# Nanobody design review: anti-sigma B factor RsbW

The target is the anti-sigma B factor RsbW, or possibly one domain of it, from an unclassified Actinomycetota bacterium. The site combines an acidic helical stretch, a hydrophobic helical patch and a glycine-rich loop.

Target sequence: MDDYVKIDIPAKAEFVSLGRLALSGLLRSRGGYSEDALDDLKLALTEACSNSVRHAYDHDEGQVHLEFTVHSDRVTLLIRDEGGGFHEEDDDCPECRGFDGLHLAEGGMGMSIIRAVVDGFDLQKPNGGGTVLILTKHRDL

Starting nanobody (VHH): QVQLVESGGGLVQAEGSLRLSCLVSGDISGILFIGWYRQAPGKQREFVARILANGKIDYADSVRGRFTISKDNSKKTLYLQMGSLQPEDTAVYYCRLLKKTSYWGQGTQVTVSS

Predicted starting complex, target first:
Amino acid sequence: MDDYVKIDIPAKAEFVSLGRLALSGLLRSRGGYSEDALDDLKLALTEACSNSVRHAYDHDEGQVHLEFTVHSDRVTLLIRDEGGGFHEEDDDCPECRGFDGLHLAEGGMGMSIIRAVVDGFDLQKPNGGGTVLILTKHRDL
Amino acid sequence: QVQLVESGGGLVQAEGSLRLSCLVSGDISGILFIGWYRQAPGKQREFVARILANGKIDYADSVRGRFTISKDNSKKTLYLQMGSLQPEDTAVYYCRLLKKTSYWGQGTQVTVSS
């Protein structure tokens, strides 16, 4: 049986922690995820929400819509915004970094981190605007 | 391939300090983050601290204010300065480096006695 939580948060940096708290509470109460997996999911959620806060709305206007679905074998995180003027290429520069230079690339690391710590990654751009990011992590316990 | 070697663990009294090192070798291009995890006896491994490629530093709540993560790029070494150590900090400490997948070191034991 699937458990489902939907939460809308203001598109502001200080509210991203509310999403992390909800995800943490849901997965700990259900079980099936190690602390490593939960930390990776919280990191992925933080990067996804920060992208929506930074790039989908001009000022801290609007909302980020979160949907967490716990299936028998996996959890799915859906992160959605309705922003205009989204430029995906401006947020992701995987060539800008390396440990030989662990020198900062300004911004743009979030999508690469998300992809590396989740099992499934799907980025959709609905015809009506906005962005939908769908992340999947399989249970590891 | 990437190799990680932790060092600097040992026995220390409560309220003491210790500095861990993680030497990184091999192909380090494309690193997304590097950090520290720990595993106490009978517990799951847990996150301690990390440095993201963009320089952002994250700490677990349990160590914030007591531990400091840093790096020295010329020595390819990650550090964890641990202060105000308590018995519950006793664990094997692991270095983790994320590229497309994670690389882990073999761990270094930290034991905090009262």

All structures and binding effects here are computed; none is measured. Numbering runs sequentially along each chain and follows no antibody scheme. Swaps are always in the binder, and each round is compared with the reference, the best design so far.

Initially, binder CDR1 gathers around target F99, while binder L32, F33, L52 and L98 cover target L43, S112, I113 and A116. Binder R45, R50 and R96 form salt bridges with target D36, D39 and D40, respectively.

## Round 1: I28F, R50W, A53L

Flagging I28F, R50W and A53L: probably looser than the reference. In CDR2, W50 lies against target L43 and T46 but cannot keep arginine's salt bridge to target D39, and L53 meets target M109 and G110. In CDR1, F28 leaves target F99 for L102. The pose shifts, and although framework R45 picks up target D39, the new contacts apparently do not compensate.

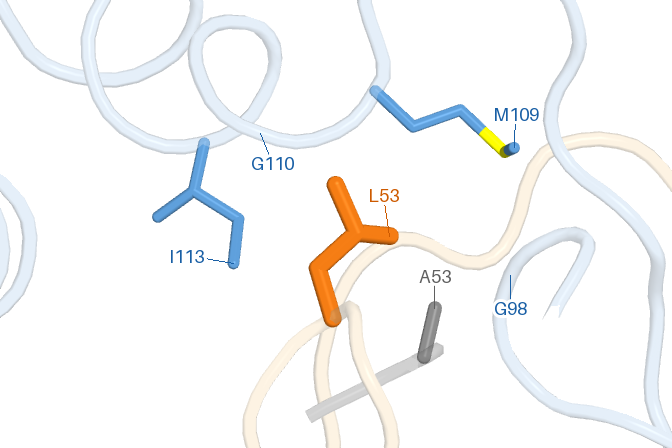
A53L near target M109, G110 and I113, with the old binder laid onto the new pose (old side chain gray, new orange, target blue). The close-ups each come from a single predicted structure, whose polar contacts are dashed; the discussion ignores those that don't recur across predictions.

## Round 2: I28L, G30L, L98K

Introduced into the reference, I28L, G30L and L98K produce a large predicted loss in binding. L28 keeps target F99 and adds a backbone hydrogen bond to it, while L30 reaches target R97. In CDR3, K98 only grazes target A116, where leucine sat snugly. A charge facing this nonpolar patch is one plausible cost.

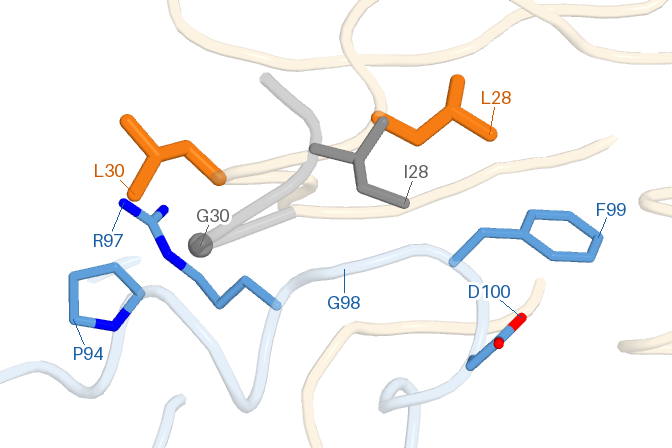
I28L and G30L beside target R97, G98, F99 and D100.

## Round 3: G30T, I31L, L52D

For G30T, I31L and L52D, the predicted binding verdict is neutral, and the reference stays. Neither T30 nor L31 holds a steady contact, so position 31 loses target F99. D52 gives up target I113 and just brushes M109. The pose shifts, bringing binder F33 onto target I113 and framework Q44 to target S24 and R28, which may offset the losses.

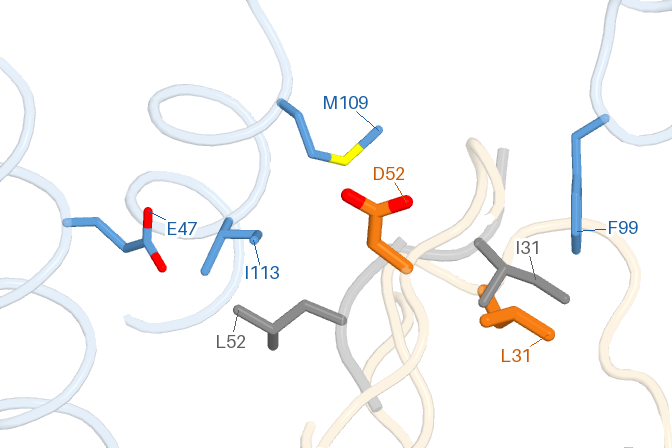
L52D and I31L with target E47, F99, M109 and I113.

## Round 4: I31Y, L52F, K100T

I31Y, L52F and K100T come out probably tighter than the reference, and all carry forward. Where leucine met only target I113, F52 spans target L43, M109 and I113, a hydrophobic surface suited to a broad ring. Y31 retains target F99, and CDR3 position 100 still only skims target A116. F52 is the likeliest contributor, though it is not tested alone.

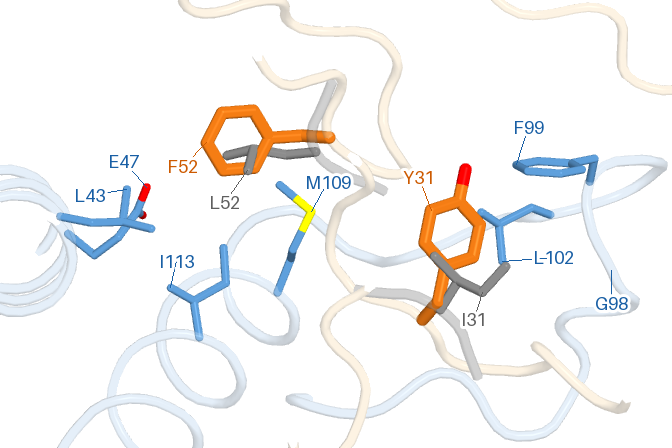
L52F and I31Y among target L43, F99, M109 and I113.

## Round 5: I28M, N54I, R96W

Adding I28M, N54I and R96W produces a large predicted loss, with no reliable pose from which to read new contacts. In the reference, I28 rests on target G98 and F99, N54 on target M109, and CDR3's R96 pairs with target D40. Tryptophan cannot supply that positive charge, a plausible source of trouble.

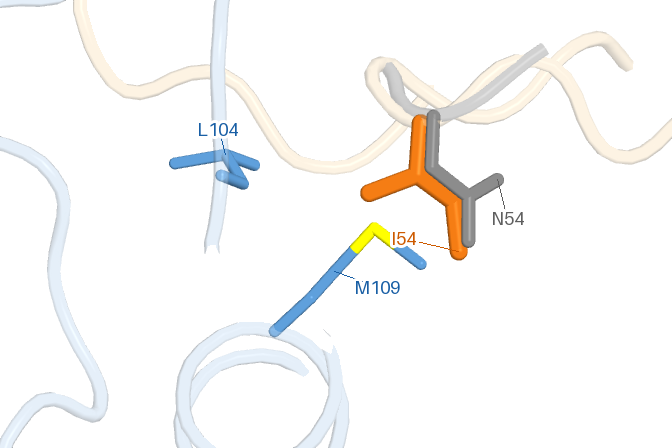
N54I near target L104 and M109, laid onto the earlier design's pose.

## Round 6: S29V, R96V, T100P

Looking at S29V, R96V and T100P, the predicted verdict is strongly unfavorable. The binding mode is again uncertain. S29 only fringes target C96 and G98, and T100 target A116, so the main contact at stake is binder R96's bridge to target D40. Proline could also distort CDR3.

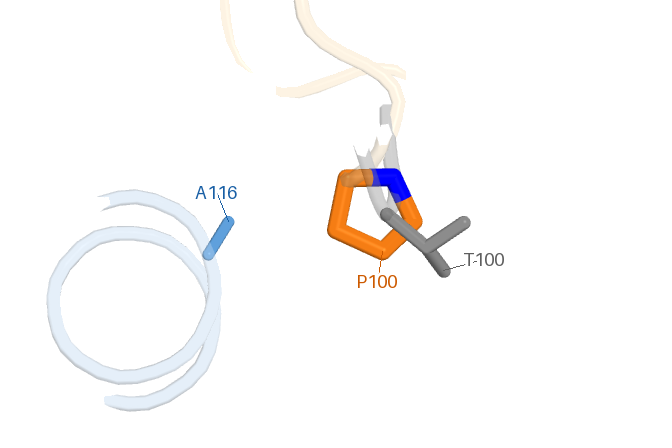
T100P beside target A116, laid onto the earlier design's pose.

## Round 7: I34F, R50D, R96H

Flagging I34F, R50D and R96H: probably far looser than the reference. No dependable pose emerges. The arginines that paired with target D39 and D40 give way to an acid and a mostly neutral histidine, a poor match for this acidic helix. F34 may also crowd target F99, which isoleucine contacted.

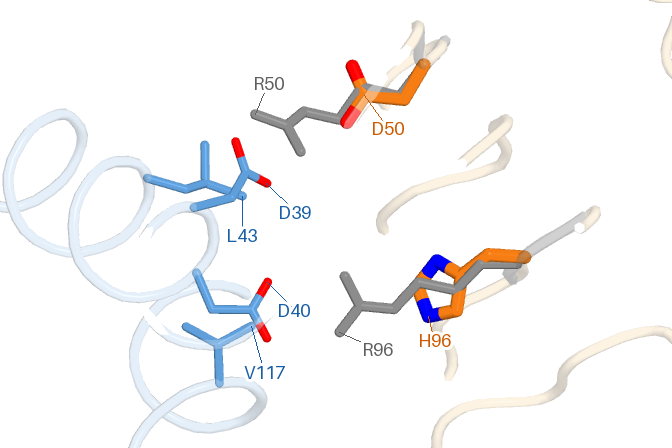
R50D and R96H facing target D39, D40 and L43, laid onto the earlier design's pose.

## Round 8: S29V, Y31I, I34M

Together, S29V, Y31I and I34M produce a predicted gain in binding and become the reference. The restored I31 and flexible M34 both keep target F99, while V29 trades a light touch on target C96 and G98 for one on D100. Binder I28 now meets target D100, and framework N73 hydrogen-bonds to the backbone of target G98. The loop may simply seat better. V29's presence here suggests it was not round 6's main problem.

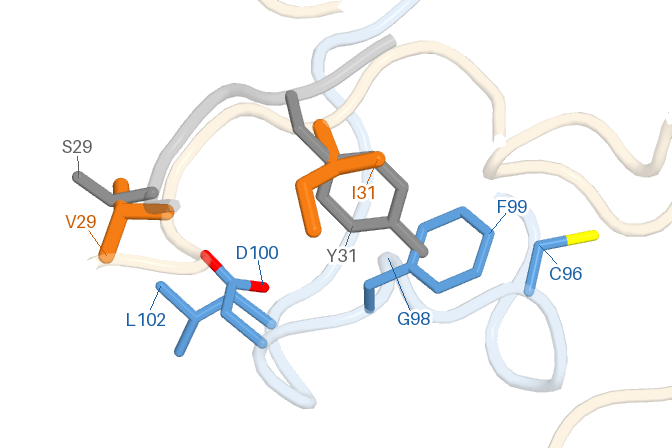
Y31I and S29V along target G98, F99 and D100.

## Round 9: G30D, F52T, T100V

With G30D, F52T and T100V, the predicted verdict is strongly unfavorable, and the binder cannot be placed reliably. Threonine is too small to reproduce F52's reach across target L43, M109 and I113. D30 may also put an acid near target D100, which glycine lightly touched. T100 had little contact to lose.

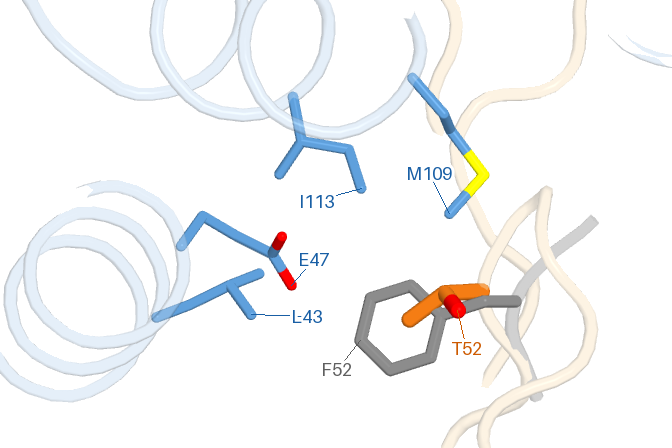
F52T by target L43, M109 and I113, laid onto the earlier design's pose.

## Round 10: I28V, R50Q, F52I

I28V, R50Q and F52I are probably far looser than the reference. All shorten side chains in contact: I28 with target D100, R50 with target L43, and F52 with the hydrophobic patch. Q50 also removes a positive charge near the acidic helix, although this reference shows no salt bridge from R50. Without a trustworthy pose, these explanations remain tentative.

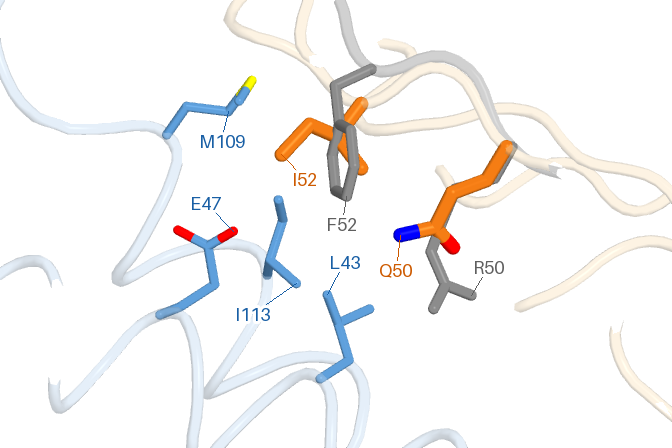
F52I and R50Q near target L43, E47 and I113, laid onto the earlier design's pose.

## Round 11: F33L, N54D, K56R

Introduced into the reference, F33L, N54D and K56R produce a predicted gain, and all are kept. In CDR2, D54 adds target C96 to the existing M109 contact. R56 preserves lysine's salt bridge with target E47, perhaps with better geometry from its guanidinium group. CDR1's L33 only grazes target L43 and I113, so phenylalanine's closer contact with L43 appears dispensable here.

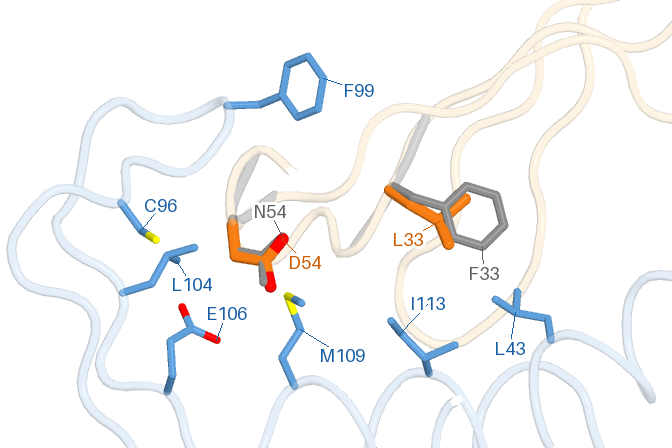
N54D and F33L with target L43, C96, M109 and I113.

## Round 12: A53P, L98F, T101Y

Looking at A53P, L98F and T101Y, the predicted verdict is strongly unfavorable. P53 settles against target M109, which alanine only brushed, but constrains CDR2. F98 keeps target V117 and loses A116, while Y101, like threonine, finds no steady partner. Binder L32 also loses target I113, suggesting a poorer fit along that helix.

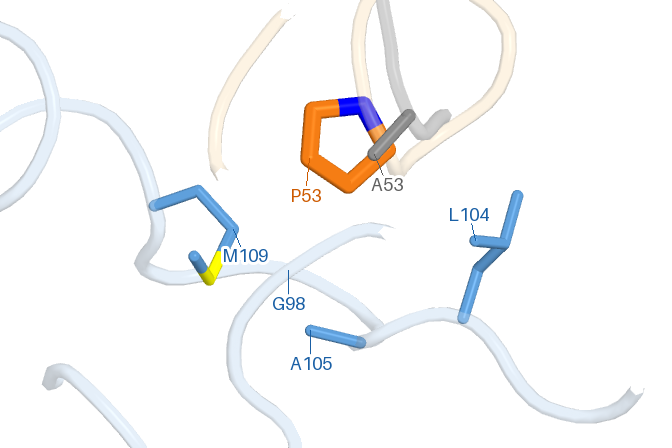
A53P among target G98, L104, A105 and M109.

## Round 13: I28L, I51P, L98S

Flagging I28L, I51P and L98S: probably far looser than the reference. The pose is unresolved. Small, polar serine is unlikely to cover target A116 and V117 as L98 does. I51 makes only marginal contact with target F99, so proline there may instead disturb the strand entering CDR2. L28 reshapes the side chain that met target D100.

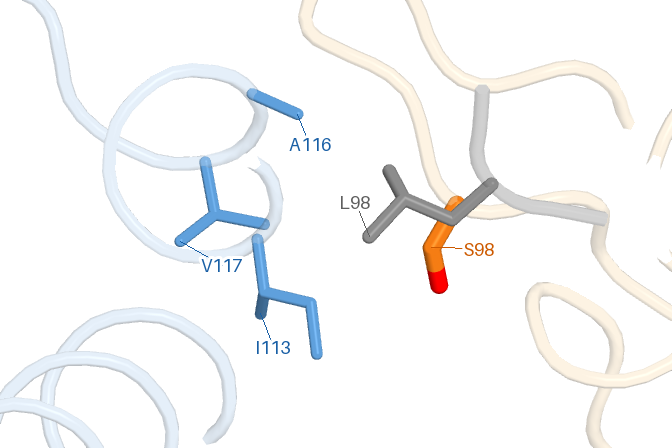
L98S opposite target I113, A116 and V117, laid onto the earlier design's pose.

## Round 14: L32F, A53V, T100K

Adding L32F, A53V and T100K produces a predicted loss in binding. F32 retains leucine's contacts with target S112 and I113, and K100 remains peripheral to target A116. V53 presses on target C96, R97, L104 and M109, where alanine made only light contact. Crowding is possible, but the contacts do not explain the loss.

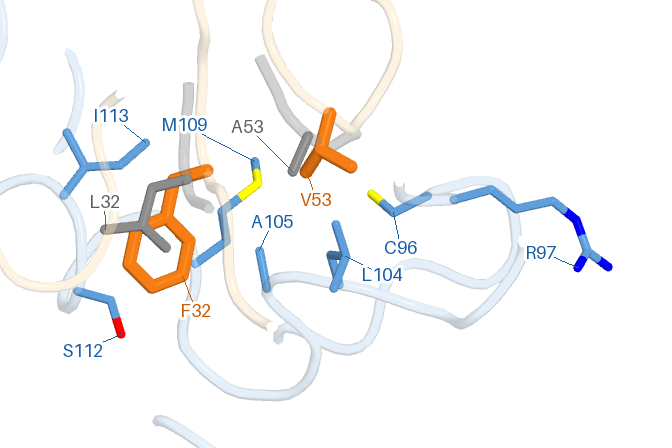
A53V and L32F with target C96, R97, L104, M109, S112 and I113.

## Round 15: D54E, R56M, R96T

For D54E, R56M and R96T, the predicted verdict is strongly unfavorable, and no credible pose is found. Neutral M56 and T96 cannot form the arginines' salt bridges to target E47 and D40, a likely cost. E54 also lengthens a side chain already fitted against target C96 and M109.

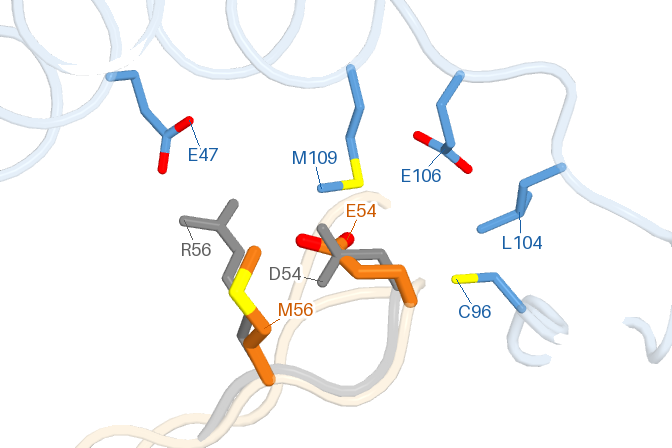
D54E and R56M near target E47, C96 and M109, laid onto the earlier design's pose.

## Round 16: F52L, A53S, D54N

F52L, A53S and D54N are probably far looser than the reference. L52 keeps target I113 but loses L43, and N54 loses target M109 and only skims C96. S53, like alanine, touches the target loop lightly. The pose shifts, consistent with CDR2 losing support. Two of these swaps are reversions, which strengthens the case for F52 and D54 without separating them.

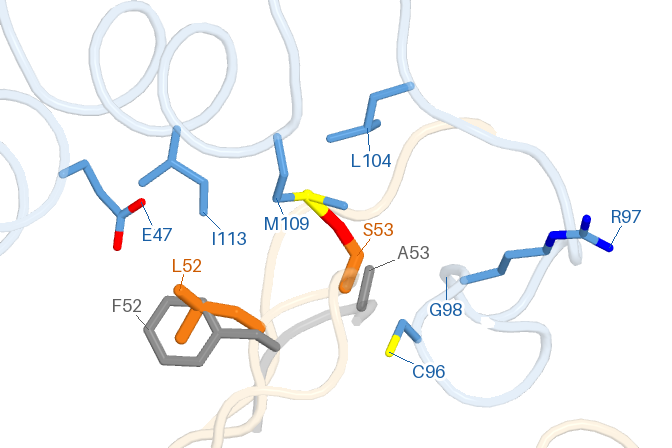
A53S and F52L near target C96, L104, M109 and I113.

## The resulting design

The round 11 design is the best overall, with a confidently modelled interface and much stronger predicted binding than the start. It carries S29V, F33L, I34M, L52F, N54D, K56R and K100T.

Final sequence: QVQLVESGGGLVQAEGSLRLSCLVSGDIVGILLMGWYRQAPGKQREFVARIFADGRIDYADSVRGRFTISKDNSKKTLYLQMGSLQPEDTAVYYCRLLKTTSYWGQGTQVTVSS

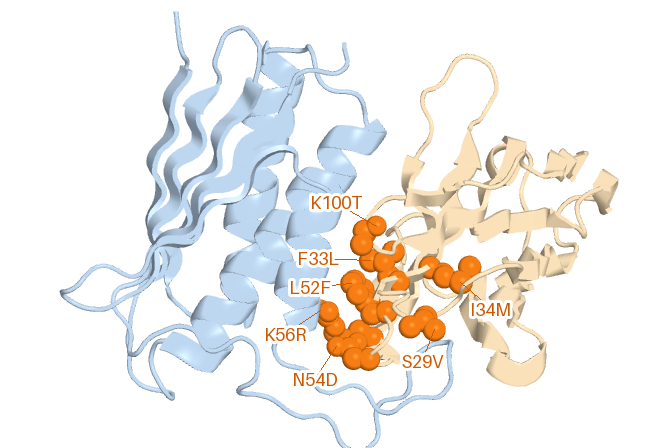
The final complex, with the target pale blue, the binder pale orange and side chains that differ from the start as orange spheres.

## What this target wants

Since swaps always came in groups, preferences at single positions are inferences. The predictions favor positive charge along the target's acidic helix: binder R45 to target D36, R50 to D39, R96 to D40 and R56 to E47. Every variant replacing R96 loses a reliable pose, and every one replacing R50 has weaker predicted binding. Framework Y37 and Q44 add hydrogen bonds to target D39 and the E35 backbone.

On the hydrophobic patch, the predictions favor aromatic F52 over target L43 and I113, L32 against target S112 and I113, and L98 against target A116 and V117. Aspartate at 52 is tolerated early, in a shifted pose, but every later departure from phenylalanine accompanies a large predicted loss.

At the target loop, they favor binder I31 and M34 around target F99, supported by framework K71 and N73, with I28 beside target D100 and D54 against target C96 and M109.

They argue against removing the arginines, placing charged, polar or aromatic residues at 98, introducing proline at the CDR positions tried, or enlarging A53, where added contact never comes with better predicted binding.